# A minibinder against ribosomal protein bL9

The starting design was a largely helical, 92-residue minibinder that lay along a helix of its target, large ribosomal subunit protein bL9 from Buchnera aphidicola.

Target sequence: MKIILLKDIQNLGKFGNIITVKSGYARNYLIPYGMALFANKENIQNLQNKKQDVQIKEIIKIKNSYLRIRKIKEKTPIVIFSKASKKGKLFGSIGLKEILNAITGLGIKIKKNELIIRDGLIRNLGNYNIIFQPHKEVSCYIAIKILSR

Starting binder: GSSIFEEIFDAPDEDLAIVFMALAKRFRNPDLAIRIIILLFKQGGGKPGDSTEPFFSFYNNGDPSEEEVYEFFDEDFFDFLEEVIKRLRRRR

The two are predicted to dock like this:
């Protein structure tokens, strides 16, 4: 029996592959559990149409991500004032919450899970780069400047 | 004037779908078509690079580099792209 896989299955194949399996395996396990479909023309065409739809939606998401990066870049460096010693050590620390609040204060909508700080909390004055990742395929560095108040 | 890059970047979602399908058909490679569109967006929506310039994270093996994708941007490619854009303009 020819079937179309609806997910990656170890030892059978990847999503969208057309394979031949024993009829009982398909009818009693793969198809009822939503792991495969019969490989007829209608199901093949419907799967191809869904794949195209997903790809088009990804392109639109990528464009929107690029627009968001452009708007943030127009406002870099993101300046944050904090109390520090004469040697430049912060009395507290600056993390994702503080950076998110600074960006949101500039009128930019951004989610906490879109920001990545590689080196943990910031504890000194200076210039830092963080990663803004609005999409799995698209990232940029955002310049942060920590100044004494 | 508006360049072909700016026109693609500013295109509505339905027109972008037409561009994607035309590129996917021309190259018989939908993943390459996505990569091409990403670079078209960079050219049309991007401004002078700095240390915060967008970068791409390509999933899975064998994806071409940005330079390798730019090699498809020859005269025949731009002639093709212009014909696609002419179709989109007539729909407006």
């Amino acid at each position: 029996m020819k079937i179309i896989l609806l997910k990656d299955i170890q030892n059978l194949g990847k999503f969208g592959n057309i394979i031949t399996v024993k009829s009982g395996y398909a009818r009693n396990y793969l198809i009822p559990y939503g792991m495969a479909l019969f490989a007829n023309k209608e199901n093949i065409q419907n799967l191809q149409n869904k794949k195209q739809d997903v790809q088009i939606k990804e392109i639109i998401k990528i464009k929107n991500s690029y627009l968001r990066i452009r708007k943030i870049k127009e406002k870099t460096p993101i300046v944050i004032f904090s109390k520090a010693s004469k040697k430049g050590k912060l009395f507290g620390s600056i993390g994702l919450k503080e950076i998110l609040n600074a960006i949101t204060g500039l009128g930019i909508k951004i989610k906490k899970n879109e920001l990545i700080i590689r080196d943990g909390l910031i504890r000194n004055l200076g210039n830092y780069n963080i990663i803004f990742q609005p999409h799995k395929e698209v990232s940029c560095y955002i310049a942060i400047k920590i100044l004494s108040r | 004037g508006s360049s072909i890059f700016e026109e693609i970047f500013d295109a509505p979602d339905e027109d972008l779908a037409i561009v994607f399908m035309a590129l996917a058909k021309r190259f018989r490679n939908p993943d390459l078509a996505i990569r091409i569109i990403i670079l078209l967006f960079k050219q049309g929506g991007g401004k002078p690079g700095d240390s915060t310039e967008p970068f791409f994270s390509f999933y899975n093996n064998g994806d071409p580099s940005e330079e390798e994708v730019y090699e498809f941007f020859d005269e025949d490619f731009f002639d093709f792209l212009e014909e696609v854009i002419k179709r989109l303009r007539r729909r407006r």

The binder's second and third helices covered target Ile56, Ile59, Ile60 and Ile62, while binder Phe9 rested against target Tyr66 and Leu67. In a loop, binder Phe55 and Ser57 made backbone-to-backbone hydrogen bonds with target Ser139 and Glu137. All structures and binding effects described here were predicted by computation, not measured in experiments.

## 1. Ala11Leu, Pro30Ser, Gly45Met

With Ala11Leu, Pro30Ser and Gly45Met, the modelled interaction got stronger, and this variant became the reference, the design on which further changes were made. In the third helix, Met45 replaced glycine's backbone hydrogen bond to target Arg70 with packing against Tyr66, Ile69 and Arg70, a surface suited to a long nonpolar side chain. Ser30 hydrogen-bonded to target Gln55, which proline had only grazed, and Leu11 kept a backbone bond to target Lys63.

Elsewhere, binder Asp13 and Asp31 gained salt bridges with target Lys63 and Lys51, and binder Leu16 met target Ile59, although Phe9 lost its backbone bond to Lys63. No single change could be credited.

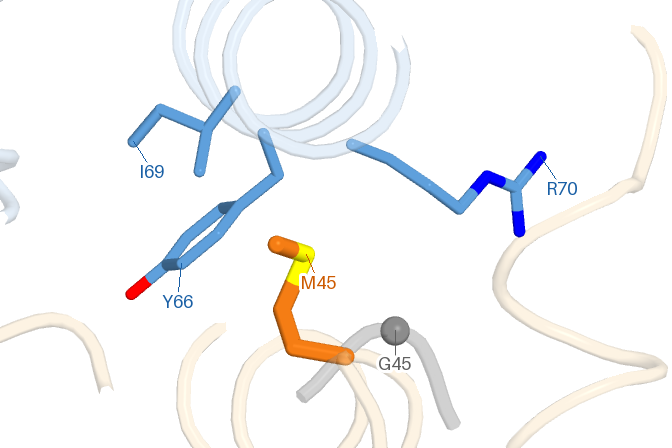
Gly45Met by target Tyr66, Ile69 and Arg70, with the old binder overlaid on the new pose (old side chain gray, new orange, target blue). Here and below, any dashes link polar atoms that lie close in one sampled model; the text counts only contacts that most of the models share.

## 2. Arg89Glu

Arg89Glu left the modelled interaction about the same and was not kept. Neither residue made lasting contact from this fifth-helix position, which probably explains why reversing the charge mattered so little.

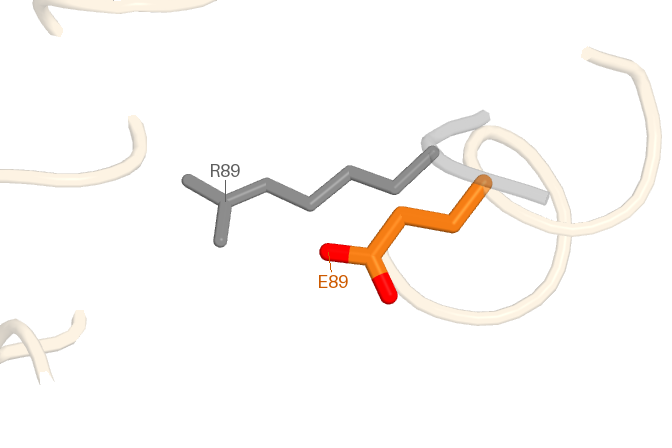
Arg89Glu, with no target residue near enough to draw.

## 3. Phe9Glu, Pro12Asp, Pro54Ile

The variant carrying Phe9Glu, Pro12Asp and Pro54Ile was far inferior by the score. In the reference, first-helix Phe9 lay against target Tyr66, Leu67 and Arg70, while both loop prolines only brushed the target. The variant could not be placed reliably. Putting a carboxylate on a largely nonpolar patch was a plausible cause, though not tested separately.

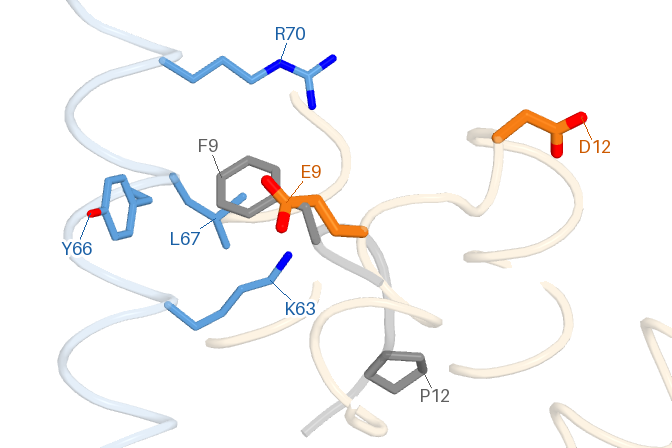
Phe9Glu and Pro12Asp with target Lys63, Tyr66, Leu67 and Arg70.

## 4. Phe20Ser

Phe20Ser alone made the modelled interaction much weaker. From the second helix, the ring had covered target Gln52, Gln55, Ile56 and Ile59. Serine instead hydrogen-bonded to Gln55, and binder Asp31 lost its links to target Lys51 and Gln55. A small polar group apparently could not replace the broad surface buried by the ring.

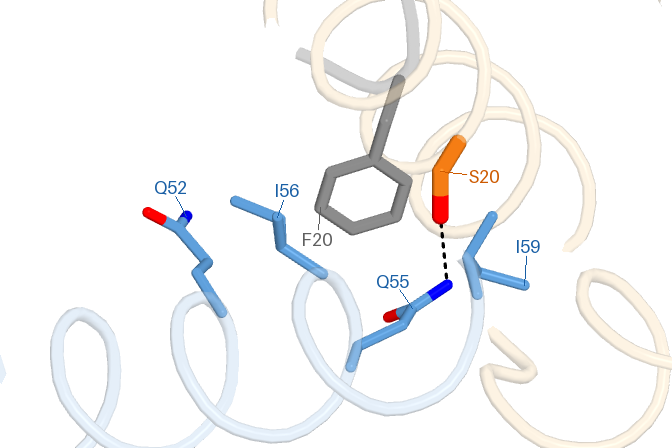
Phe20Ser with target Gln52, Gln55, Ile56 and Ile59.

## 5. Ser57Lys

Ser57Lys came out level with the reference, which was retained. The loop serine had only skimmed target Lys136 and Glu137, and lysine did likewise while also grazing Gln133. Its extra length found no firm partner.

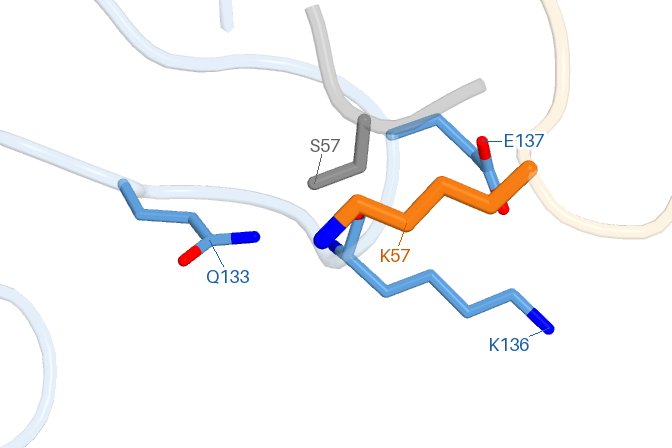
Ser57Lys near target Gln133, Lys136 and Glu137, with the old binder overlaid on the new pose.

## 6. Ser30Leu, Glu53Lys, Phe56Leu

Together, Ser30Leu, Glu53Lys and Phe56Leu weakened the modelled interaction. Leu30 traded the hydrogen bond to target Gln55 for packing against Lys51 and Lys51's neighbour Gln52, and binder Asp31 lost its salt bridge. In the loop, Lys53 gave up faint contacts with target Lys73 and Tyr141, while Leu56 settled against target Tyr66. The new packing may not have repaid the lost polar contacts.

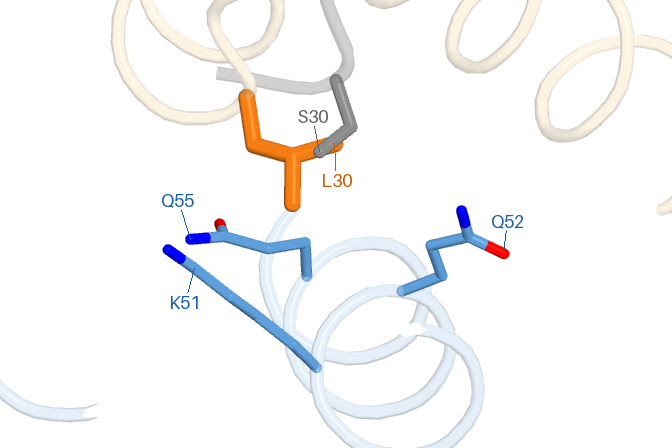
Ser30Leu with target Lys51, Gln52 and Gln55.

## 7. Leu11Val, Pro12Lys, Phe20Leu

Combining Leu11Val, Pro12Lys and Phe20Leu gave a greatly inferior variant by the score. No dependable binding arrangement emerged. Loop residues Leu11 and Pro12 had sat by target Lys63, where another lysine might be repelled, and leucine may have covered Phe20's site less fully than the ring.

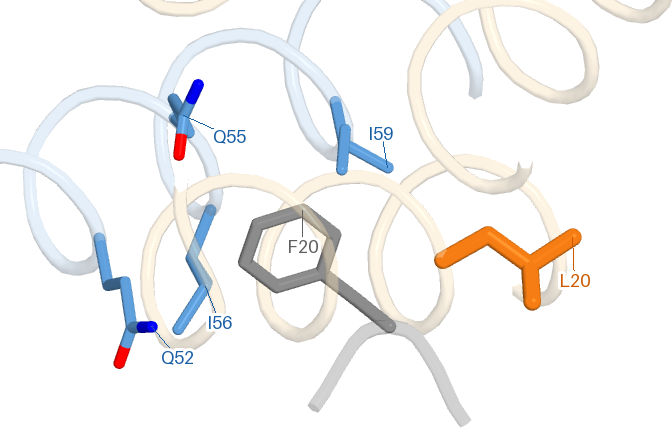
Phe20Leu by target Gln52, Gln55, Ile56 and Ile59, with the variant overlaid on the earlier pose.

## 8. Ile34Gln

Ile34Gln strengthened the modelled interaction and was carried forward in the new reference. This third-helix isoleucine had touched target Gln55, Glu58 and Ile59; glutamine kept only Gln55 and Ile59. The contacts did not explain the gain, though a flexible, unbranched side chain may fit this partly polar site more easily.

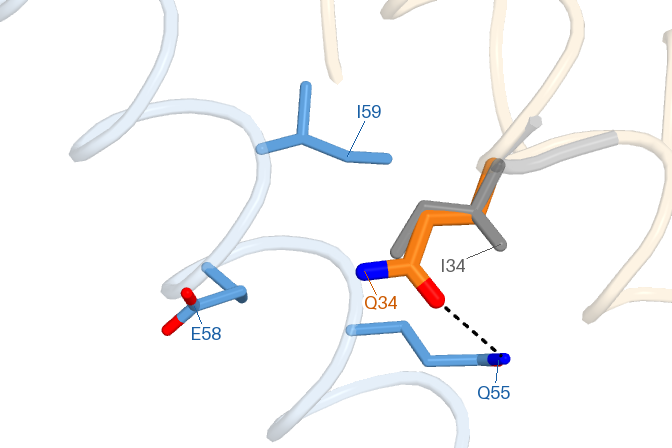
Ile34Gln with target Gln55, Glu58 and Ile59.

## 9. Ala17Ser, Lys42Glu, Phe55Leu

After Ala17Ser, Lys42Glu and Phe55Leu, the modelled interaction was far weaker. Previously, Ala17 had rested on target Ile56, Lys42 had grazed Tyr66, and Phe55 had lain along target Ser139, Cys140 and Tyr141. The variant's placement was uncertain, but a hydroxyl facing isoleucine or the loss of the loop's ring could each have contributed.

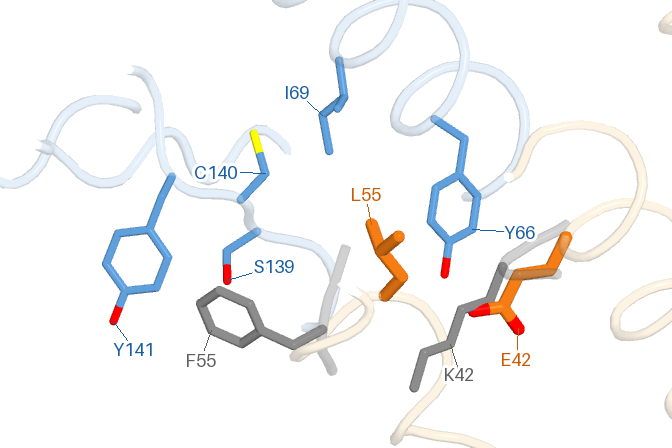
Phe55Leu and Lys42Glu with target Tyr66, Ile69, Ser139, Cys140 and Tyr141.

## 10. Arg35Asn, Phe41Tyr, Ser57Thr

The Arg35Asn, Phe41Tyr and Ser57Thr variant was inferior by the score. In the third helix, short, neutral Asn35 lost arginine's salt bridge to target Glu137, and Tyr41 held target Lys63 and Tyr66 but left Ile59. Thr57 lacked the backbone bond that serine made to Glu137 in this reference. A looser hold on that glutamate may account for part of the decline.

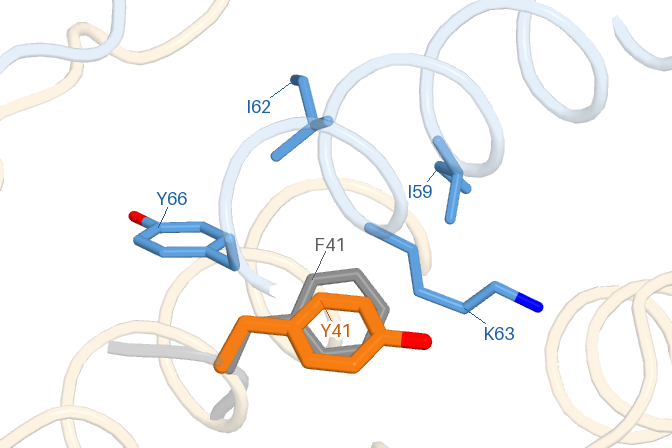
Phe41Tyr with target Ile59, Ile62, Lys63 and Tyr66.

## 11. Gln34Met

Gln34Met made no appreciable difference by the score, so glutamine stayed. Methionine kept the contacts with target Gln55 and Ile59 and added Glu58, while binder Leu16 lost touch with Lys63. Since both side chains are unbranched, shape seemed more important here than glutamine's amide.

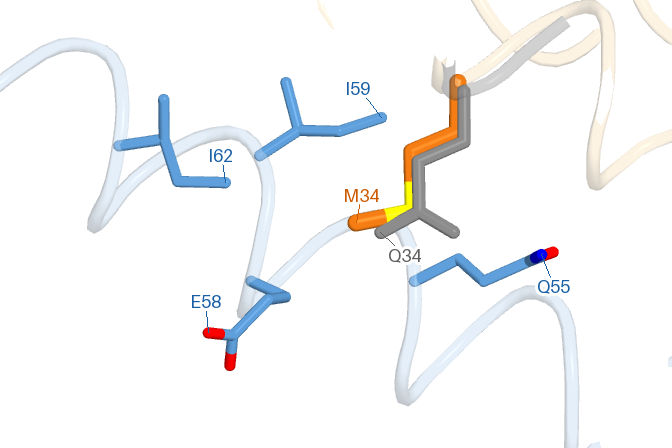
Gln34Met with target Gln55, Glu58, Ile59 and Ile62.

## 12. Phe9Asp, Lys42Trp, Gly62Asp

Phe9Asp, Lys42Trp and Gly62Asp sharply weakened the modelled interaction, leaving no trustworthy pose. Binder Lys42 had been marginal to the interface and loop residue Gly62 outside it. Suspicion therefore fell on removing Phe9 from target Tyr66, Leu67 and Arg70, although a bulky tryptophan or a stiffer loop could also have interfered.

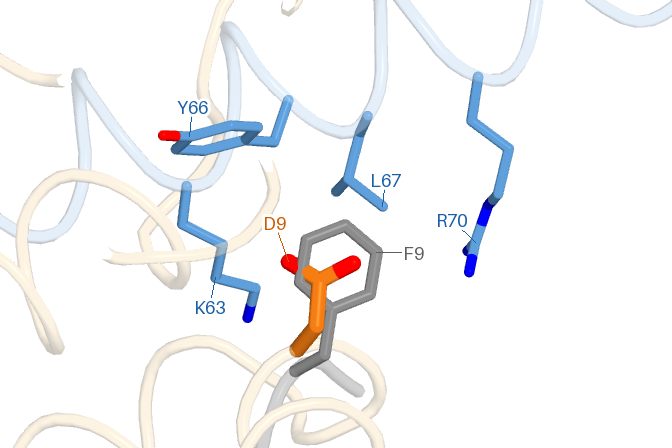
Phe9Asp by target Lys63, Tyr66, Leu67 and Arg70, with the variant overlaid on the earlier pose.

## 13. Leu16Arg, Phe58Ile, Asp63Glu

With Leu16Arg, Phe58Ile and Asp63Glu, the design was far inferior by the score and could not be positioned with confidence. Second-helix Leu16 had leaned on target Ile59 and Lys63, so arginine may have brought positive charge to an unsuitable spot. In the loop, binder Asp63 had paired with target Lys14, whereas Phe58 had no stable target partner.

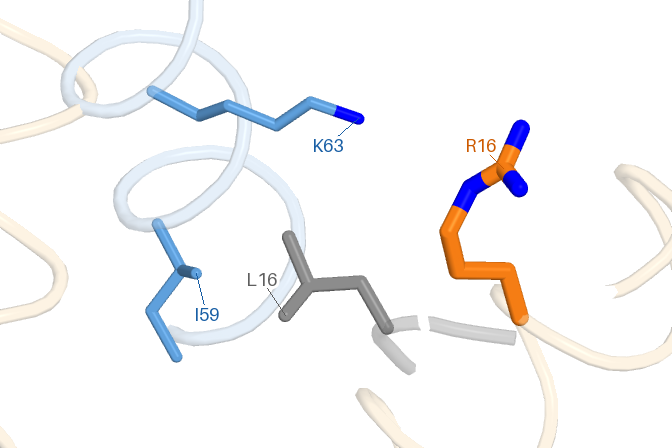
Leu16Arg by target Ile59 and Lys63, with the variant overlaid on the earlier pose.

## 14. Asp10Glu

Under Asp10Glu the modelled interaction held roughly steady, and the change was not adopted. This first-helix position lost its salt bridge to target Arg70, but binder Glu6 formed one instead and the Gly44 backbone also bonded to the arginine. These replacements plausibly offset the loss.

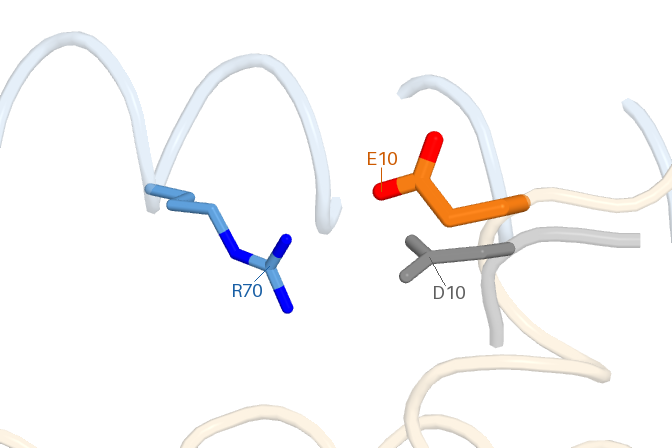
Asp10Glu with target Arg70.

## 15. Phe9Leu, Leu11Phe, Phe20Leu

Phe9Leu, Leu11Phe and Phe20Leu produced a much weaker modelled interaction, with no reliable placement. The variant removed the rings facing target Tyr66 and Ile56, and added bulk where the binder's backbone had bonded to Lys63. Hydrophobicity alone may not suffice at positions 9 and 20, though the changes' effects could not be separated.

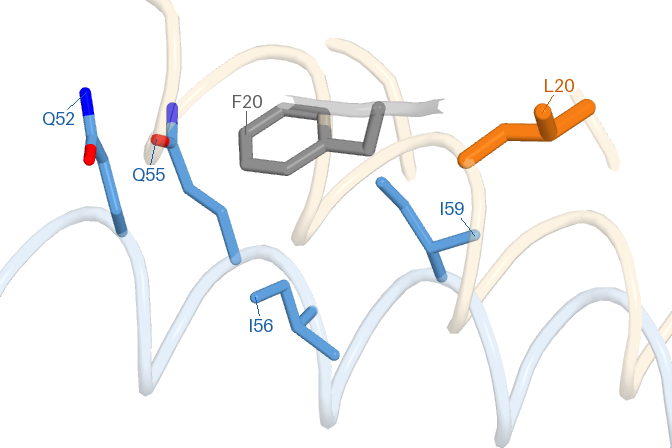
Phe20Leu near target Gln52, Gln55, Ile56 and Ile59, with the variant superimposed on the earlier pose.

## The final design and what the target favors

The best design was variant 8, carrying Ala11Leu, Pro30Ser, Ile34Gln and Gly45Met. It was far superior to the start by the score, and its interface was confidently predicted.

Final binder: GSSIFEEIFDLPDEDLAIVFMALAKRFRNSDLAQRIIILLFKQGMGKPGDSTEPFFSFYNNGDPSEEEVYEFFDEDFFDFLEEVIKRLRRRR

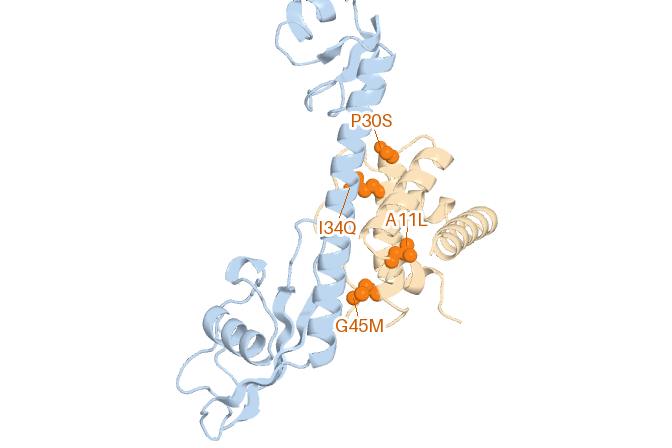
The final complex, with the target pale blue, the binder pale orange and side chains differing from the start as orange spheres.

The predictions favored broad nonpolar coverage of the target helix. The clearest case was aromatic binder Phe20 over target Ile56 and Ile59. Combined changes also pointed to Phe9, Phe41 and Met45 around target Tyr66, Leu16 against Ile59, and Phe55 along the target's Ser139 to Tyr141 segment.

Around that core, the favored design had a flexible, unbranched residue at binder position 34 and a small hydrogen-bonding one at 30. Its aspartates faced target Lys14, Lys51, Lys63 and Arg70, and its Arg35 faced Glu137. The predictions argued against shrinking the interface rings, putting charges at binder positions 9 or 16, and giving up polar contacts without replacing them.